Designing an antibody Fv against Nitrosomonas glutaredoxin 2

The target was glutaredoxin 2 from Nitrosomonas, or possibly one domain of it. Its binding site combined helical surfaces rich in acidic residues with a loop bearing two neighbouring aromatic rings.

Target sequence: MNNRAELRKLIVYGREGCHLCEDMIASLGDLQKEFRFEFVVINIDKDENLTRLYNERVPVLFAVKEKKELCHYFLDLEAFNAYLA

Starting Fv: VH: EVQLLESGGGLVQPGGSLRLSCAASGFTVNDYVMSWVRQAPGKGLEWVSSIMPGSTATYYADSVKGRFTISRDNSKNTLYLQMNSLRAEDTAVYYCARLGHGGSPGLGAFDVWGQGTTVTVSS VL: QAVLTQPASLSASPGASASLTCTLRSGLNVRYFIIYWYQQKPGSPPQYLLRYYSDSYKQQGSGVPSRFSGSKDASANAGILLISGLQSEDEADYYCMIRRKTDWVFGGGTKLTVL

All structures and outcomes here were model predictions, and experiments might show something different. Numbering is sequential along each chain, not by an antibody scheme. Binder residues are marked VH or VL; unmarked residues belong to the target.

Initially, both chains surrounded F74, while VH also met H19, D23 and Y73, and VL reached the helices around L31 and E78. Each variant was made from, and compared with, the best design so far, called the incumbent.

With D to E at VH position 31 installed, the first variant was predicted to be an equivalent binder and was not kept. Aspartate had rested against H19, and the longer glutamate added a hydrogen bond to it. That bond apparently offered little, as can happen when water competes for polar groups.

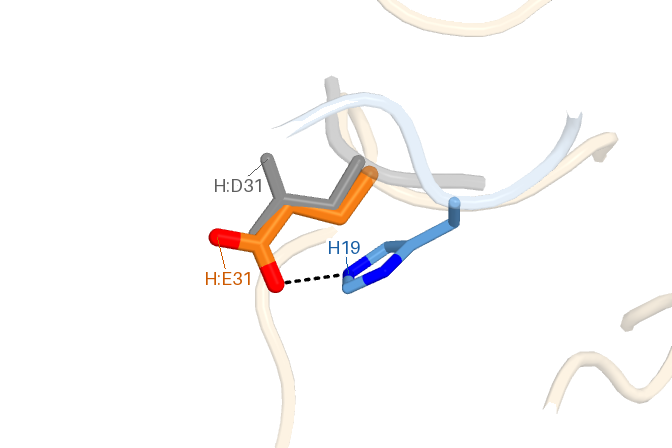
D to E at VH position 31 beside H19, with the old side chain gray, the new one orange and the target blue. These views use one predicted model apiece and draw its polar contacts as dashes; only those that persist from model to model count as bonds in the text.

When it came to G to R at VH position 54 with Y to W at VL position 57, predicted binding got better. Where glycine had made no lasting contact, arginine hydrogen-bonded to the G17 backbone. Tryptophan kept tyrosine's packing against S27, D30 and L31, extended it to L77, and hydrogen-bonded to D30 instead of S27. Nearby, VH S104 gained a bond to D30. Either longer reach could have helped, and the pair entered the incumbent.

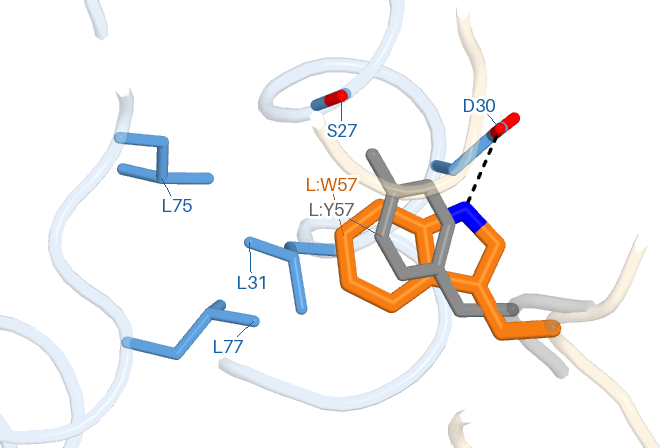
Y to W at VL position 57, with S27, D30, L31 and L77.

The variant with L to Y at VH position 107 and W to Y at VL position 57 was expected to bind less avidly than the incumbent. The VH side chain exchanged F74 for D23, while the smaller VL ring lost L77 and bonded to S27 instead of D30. Both substitutions gave up hydrophobic contacts, a plausible cost, and neither was kept.

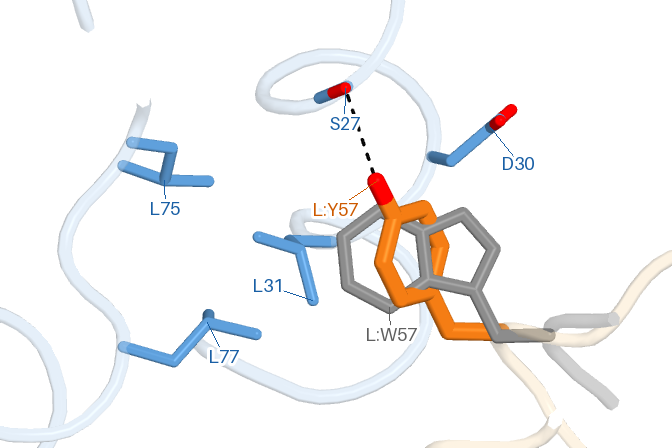
W to Y at VL position 57, with S27, D30, L31 and L77.

The form with A to H at VH position 57 and G to H at VH position 100 performed on a par with the incumbent in the model, and did not replace it. The first histidine traded alanine's packing on Y73 for a hydrogen bond and leaned on E56. The second found no stable partner, where glycine had grazed D23.

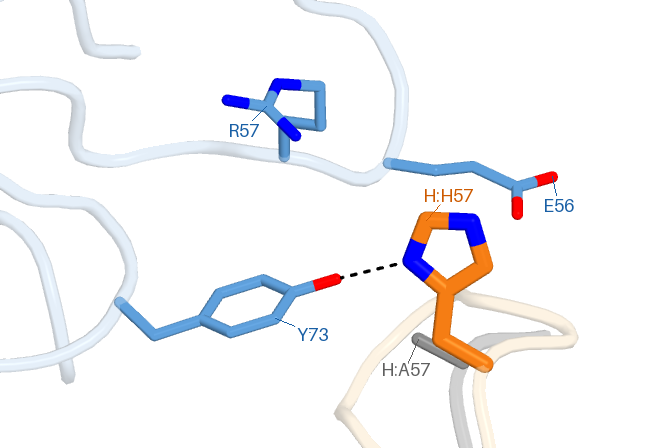
A to H at VH position 57, near E56 and Y73.

With G to H at VH position 100 and Y to L at VL position 32, the computed grip neither tightened nor loosened, so the incumbent stood. Histidine again lost glycine's faint touch on D23. Leucine lay against E78 and N81 as tyrosine had, suggesting that this contact needed no aromatic ring.

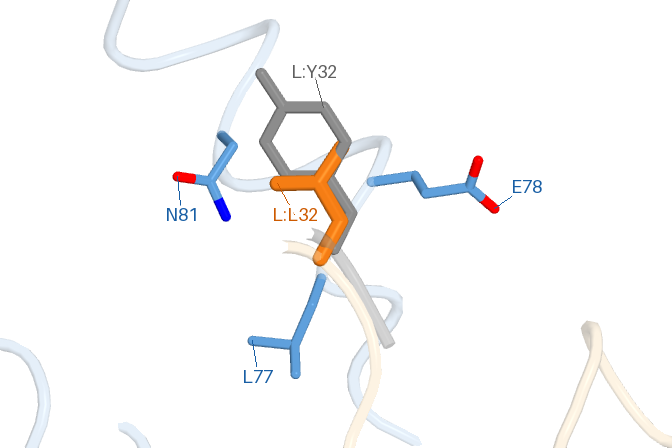
Y to L at VL position 32, beside E78 and N81.

After Y to G at VL position 32 and I to F at VL position 34, predicted affinity held, and neither was adopted. Glycine only brushed E78 and N81, where tyrosine had packed, while phenylalanine took over isoleucine's contact with L77. Either the tyrosine contributed little or the new ring compensated for its removal.

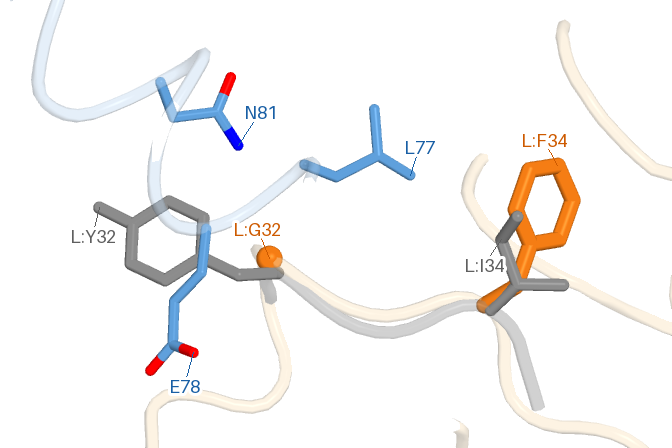
Y to G at VL position 32 and I to F at VL position 34, with L77, E78 and N81.

With G to K at VH position 103 installed, the Fv was modelled as an equivalent binder, leaving the incumbent in place. Both residues hydrogen-bonded to D23 through their backbone. Lysine formed no salt bridge, so merely placing a positive charge near an acid seemed insufficient.

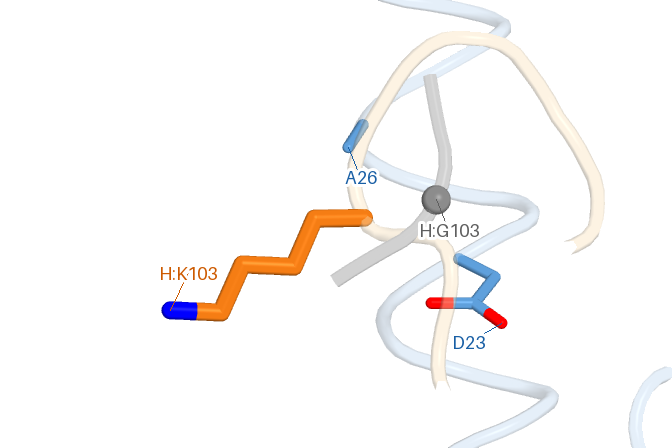
G to K at VH position 103, near D23 and A26.

As for G to K at VH position 100 with Y to L at VL position 32, computed binding stayed where it was, as did the incumbent. Glycine had skimmed D23, but lysine, like histidine before it, engaged nothing consistently. Leucine again preserved the packing on E78 and N81.

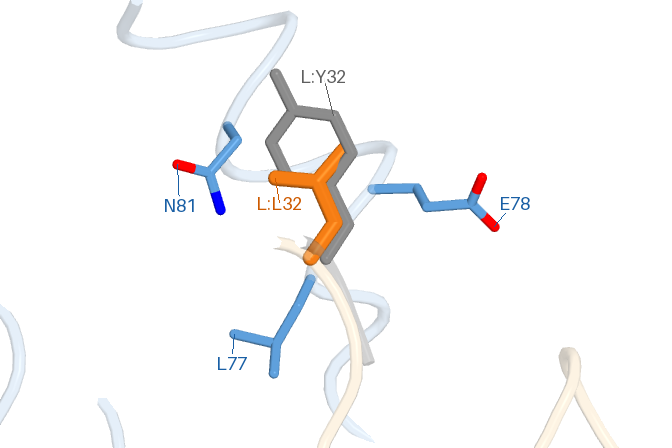
Y to L at VL position 32, with L77, E78 and N81.

The variant with H to F at VH position 101 and G to Y at VH position 103 was expected to bind about as well as the incumbent and was set aside. Phenylalanine kept histidine's packing on H19 without its hydrogen bond. Tyrosine lost glycine's backbone bond to D23, and VH G102 lost its own. These bonds appeared dispensable in this combination.

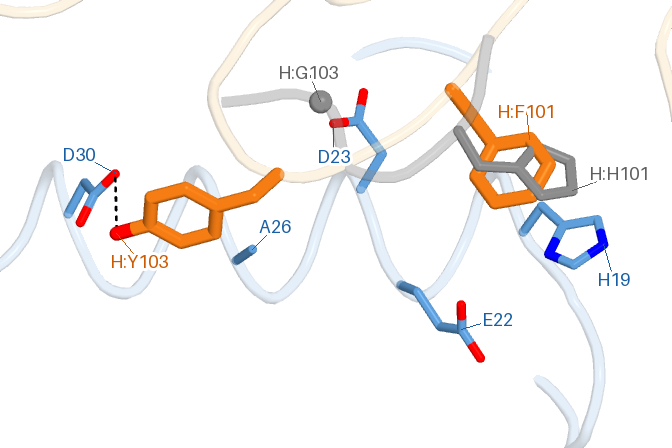
H to F at VH position 101 and G to Y at VH position 103, near H19 and D23.

The form with M to Y at VH position 52 and H to N at VH position 101 was predicted to perform far worse than the incumbent. Tyrosine retained methionine's contacts with Y73 and F74 and added L20, but VH L107 and VL T102 lost F74. Asparagine scarcely reached H19, which histidine had both packed against and bonded to. A rigid ring might have crowded the aromatic patch, or H19 might have needed a ring opposite it; this rejected pair could not separate the two.

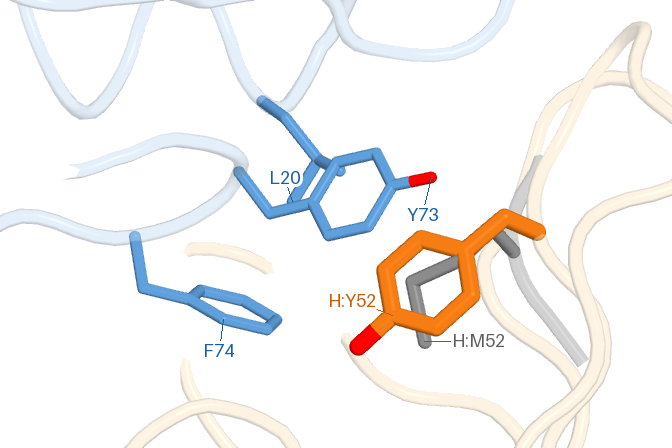
M to Y at VH position 52, with L20, Y73 and F74.

With V to T at VH position 33 and S to D at VH position 104, the modelled grip was essentially unchanged, and the incumbent remained. The more polar threonine only grazed L20 and F74, where valine had packed. Aspartate lost serine's bond to D30, unsurprisingly for two acids. The contacts did not explain why these losses were tolerated.

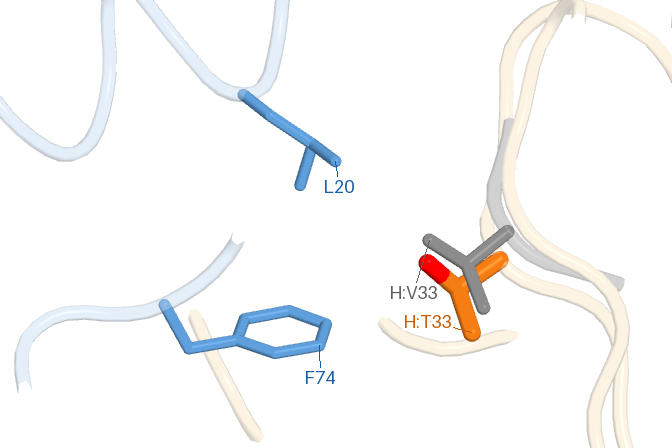
V to T at VH position 33, beside L20 and F74.

Following Y to H at VL position 32 and W to Y at VL position 57, computed affinity held, and neither was kept. Histidine maintained the packing on E78 and N81, while tyrosine again gave up L77 and bonded to S27 instead of D30. This hinted that tyrosine at VH position 107 had caused the earlier decline, although histidine might have masked a cost here.

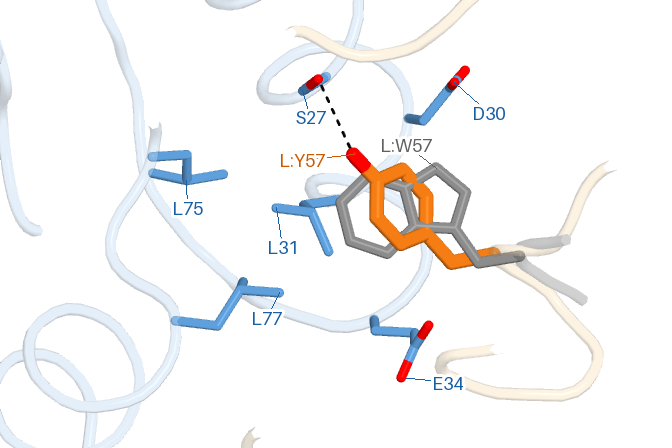
W to Y at VL position 57, among S27, D30, L31 and L77.

With Y to I at VL position 32 and W to I at VL position 57 installed, the Fv was predicted to be a superior binder and became the incumbent. The first isoleucine kept E78 and N81. The second still packed on D30 and L31 and gained E34, giving up S27, L77 and the bond to D30. Elsewhere, VH D31 and VH H101 gained hydrogen bonds around H19. Compact branched side chains may have let the Fv settle better, though neither substitution was tested alone.

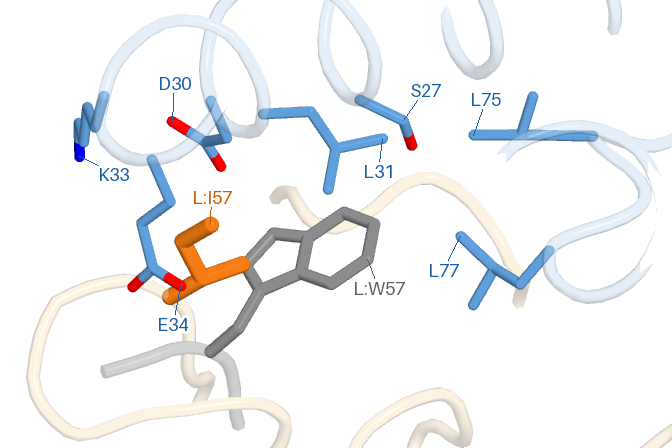
W to I at VL position 57, with D30, L31 and E34.

When it came to S to R at VH position 55, modelled binding improved, giving a new incumbent. Serine had hydrogen-bonded to Y73. Arginine instead lay against that ring and bonded to the V58 backbone. This lone substitution earned the credit, probably because a long side chain tipped with hydrogen-bond donors could do both jobs at once.

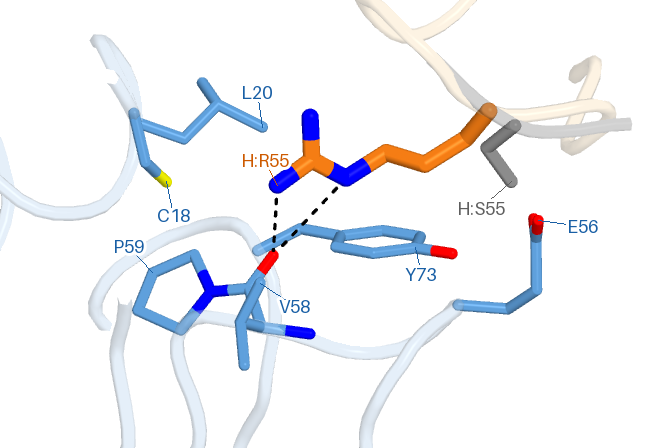
S to R at VH position 55, near E56, V58 and Y73.

The variant with R to S at VH position 55 and R to G at VL position 100 was expected to bind less avidly and was dropped. Serine recovered its bond to Y73 but surrendered the packing and the bond to V58, while glycine removed a salt bridge with E78. Undoing the previous gain could have sufficed, so the bridge's worth remained uncertain.

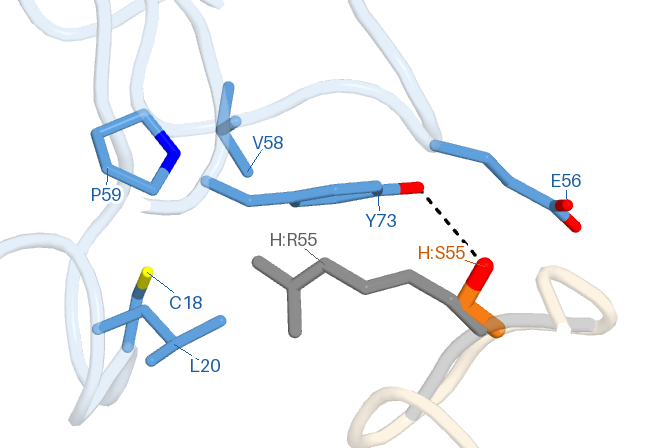
R to S at VH position 55, near E56, V58 and Y73.

The form with D to G at VH position 31 and F to N at VL position 33 performed far worse in the model, and the incumbent stayed. Glycine kept the backbone bond to H19 but lost aspartate's packing. Asparagine lost phenylalanine's contact with E78, and the VL R100 salt bridge disappeared too. The ring may have supported that bridge, though either substitution could have been responsible for the decline.

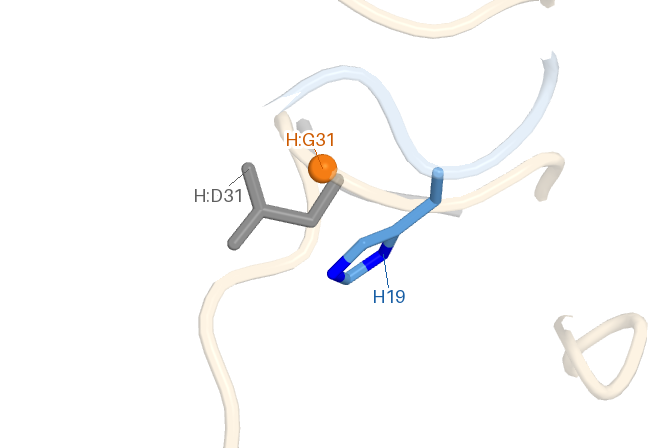
D to G at VH position 31, beside H19.

With A to L at VH position 57 and I to L at VL position 32, the predicted grip loosened greatly. Both leucines kept their predecessors' partners, Y73 for the first and E78 and N81 for the second, but VH Y59 left Y73. Leucine had been tolerated at VL position 32 in earlier backgrounds, casting suspicion on the VH substitution. Yet histidine had been tolerated at VH position 57, so neither bulk nor contacts fully explained the loss.

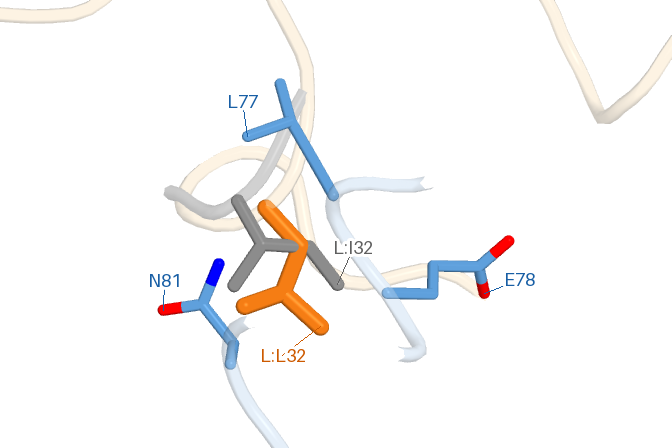
I to L at VL position 32, with L77, E78 and N81.

The best design overall therefore carried G to R at VH position 54, S to R at VH position 55, and Y to I at VL positions 32 and 57. It was predicted to bind far better than the start, with a confidently modelled interface.

Final Fv: VH: EVQLLESGGGLVQPGGSLRLSCAASGFTVNDYVMSWVRQAPGKGLEWVSSIMPRRTATYYADSVKGRFTISRDNSKNTLYLQMNSLRAEDTAVYYCARLGHGGSPGLGAFDVWGQGTTVTVSS VL: QAVLTQPASLSASPGASASLTCTLRSGLNVRIFIIYWYQQKPGSPPQYLLRYYSDSIKQQGSGVPSRFSGSKDASANAGILLISGLQSEDEADYYCMIRRKTDWVFGGGTKLTVL

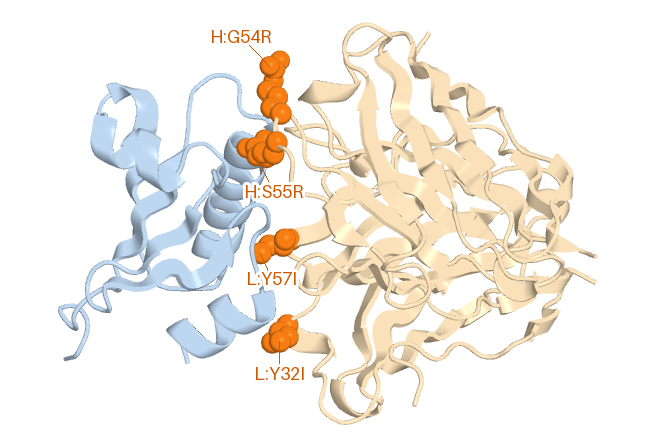
The final complex, with the target pale blue, the binder pale orange and side chains differing from the start as orange spheres.

The predictions favored a binder that enclosed the target's two aromatic rings. VH V33, VH M52 and VH L99 gave F74 a nonpolar surface, joined by VL R99, VL T102 and VL W104, though most of these were never varied. Y73 was served by flexible VH M52, small VH A57, aromatic VH Y59 and VH R55, whose reach to the target backbone accompanied the clearest single gain. Arginine at VH position 54 was less certain, having arrived in a pair and retained no steady contact.

Around that core, the predictions favored paired isoleucines at VL positions 32 and 57, an acidic side chain at VH position 31 and a ring at VH position 101 against H19, and aromatic VL F33 beside E78. Basic VL R100 and VL K101 complemented E78 and D76, whereas larger residues at VH positions 100 and 103 brought no evident benefit. The combinations most disfavored were tyrosine at VH 52 with asparagine at VH 101, glycine at VH 31 with asparagine at VL 33, and leucines at VH 57 and VL 32.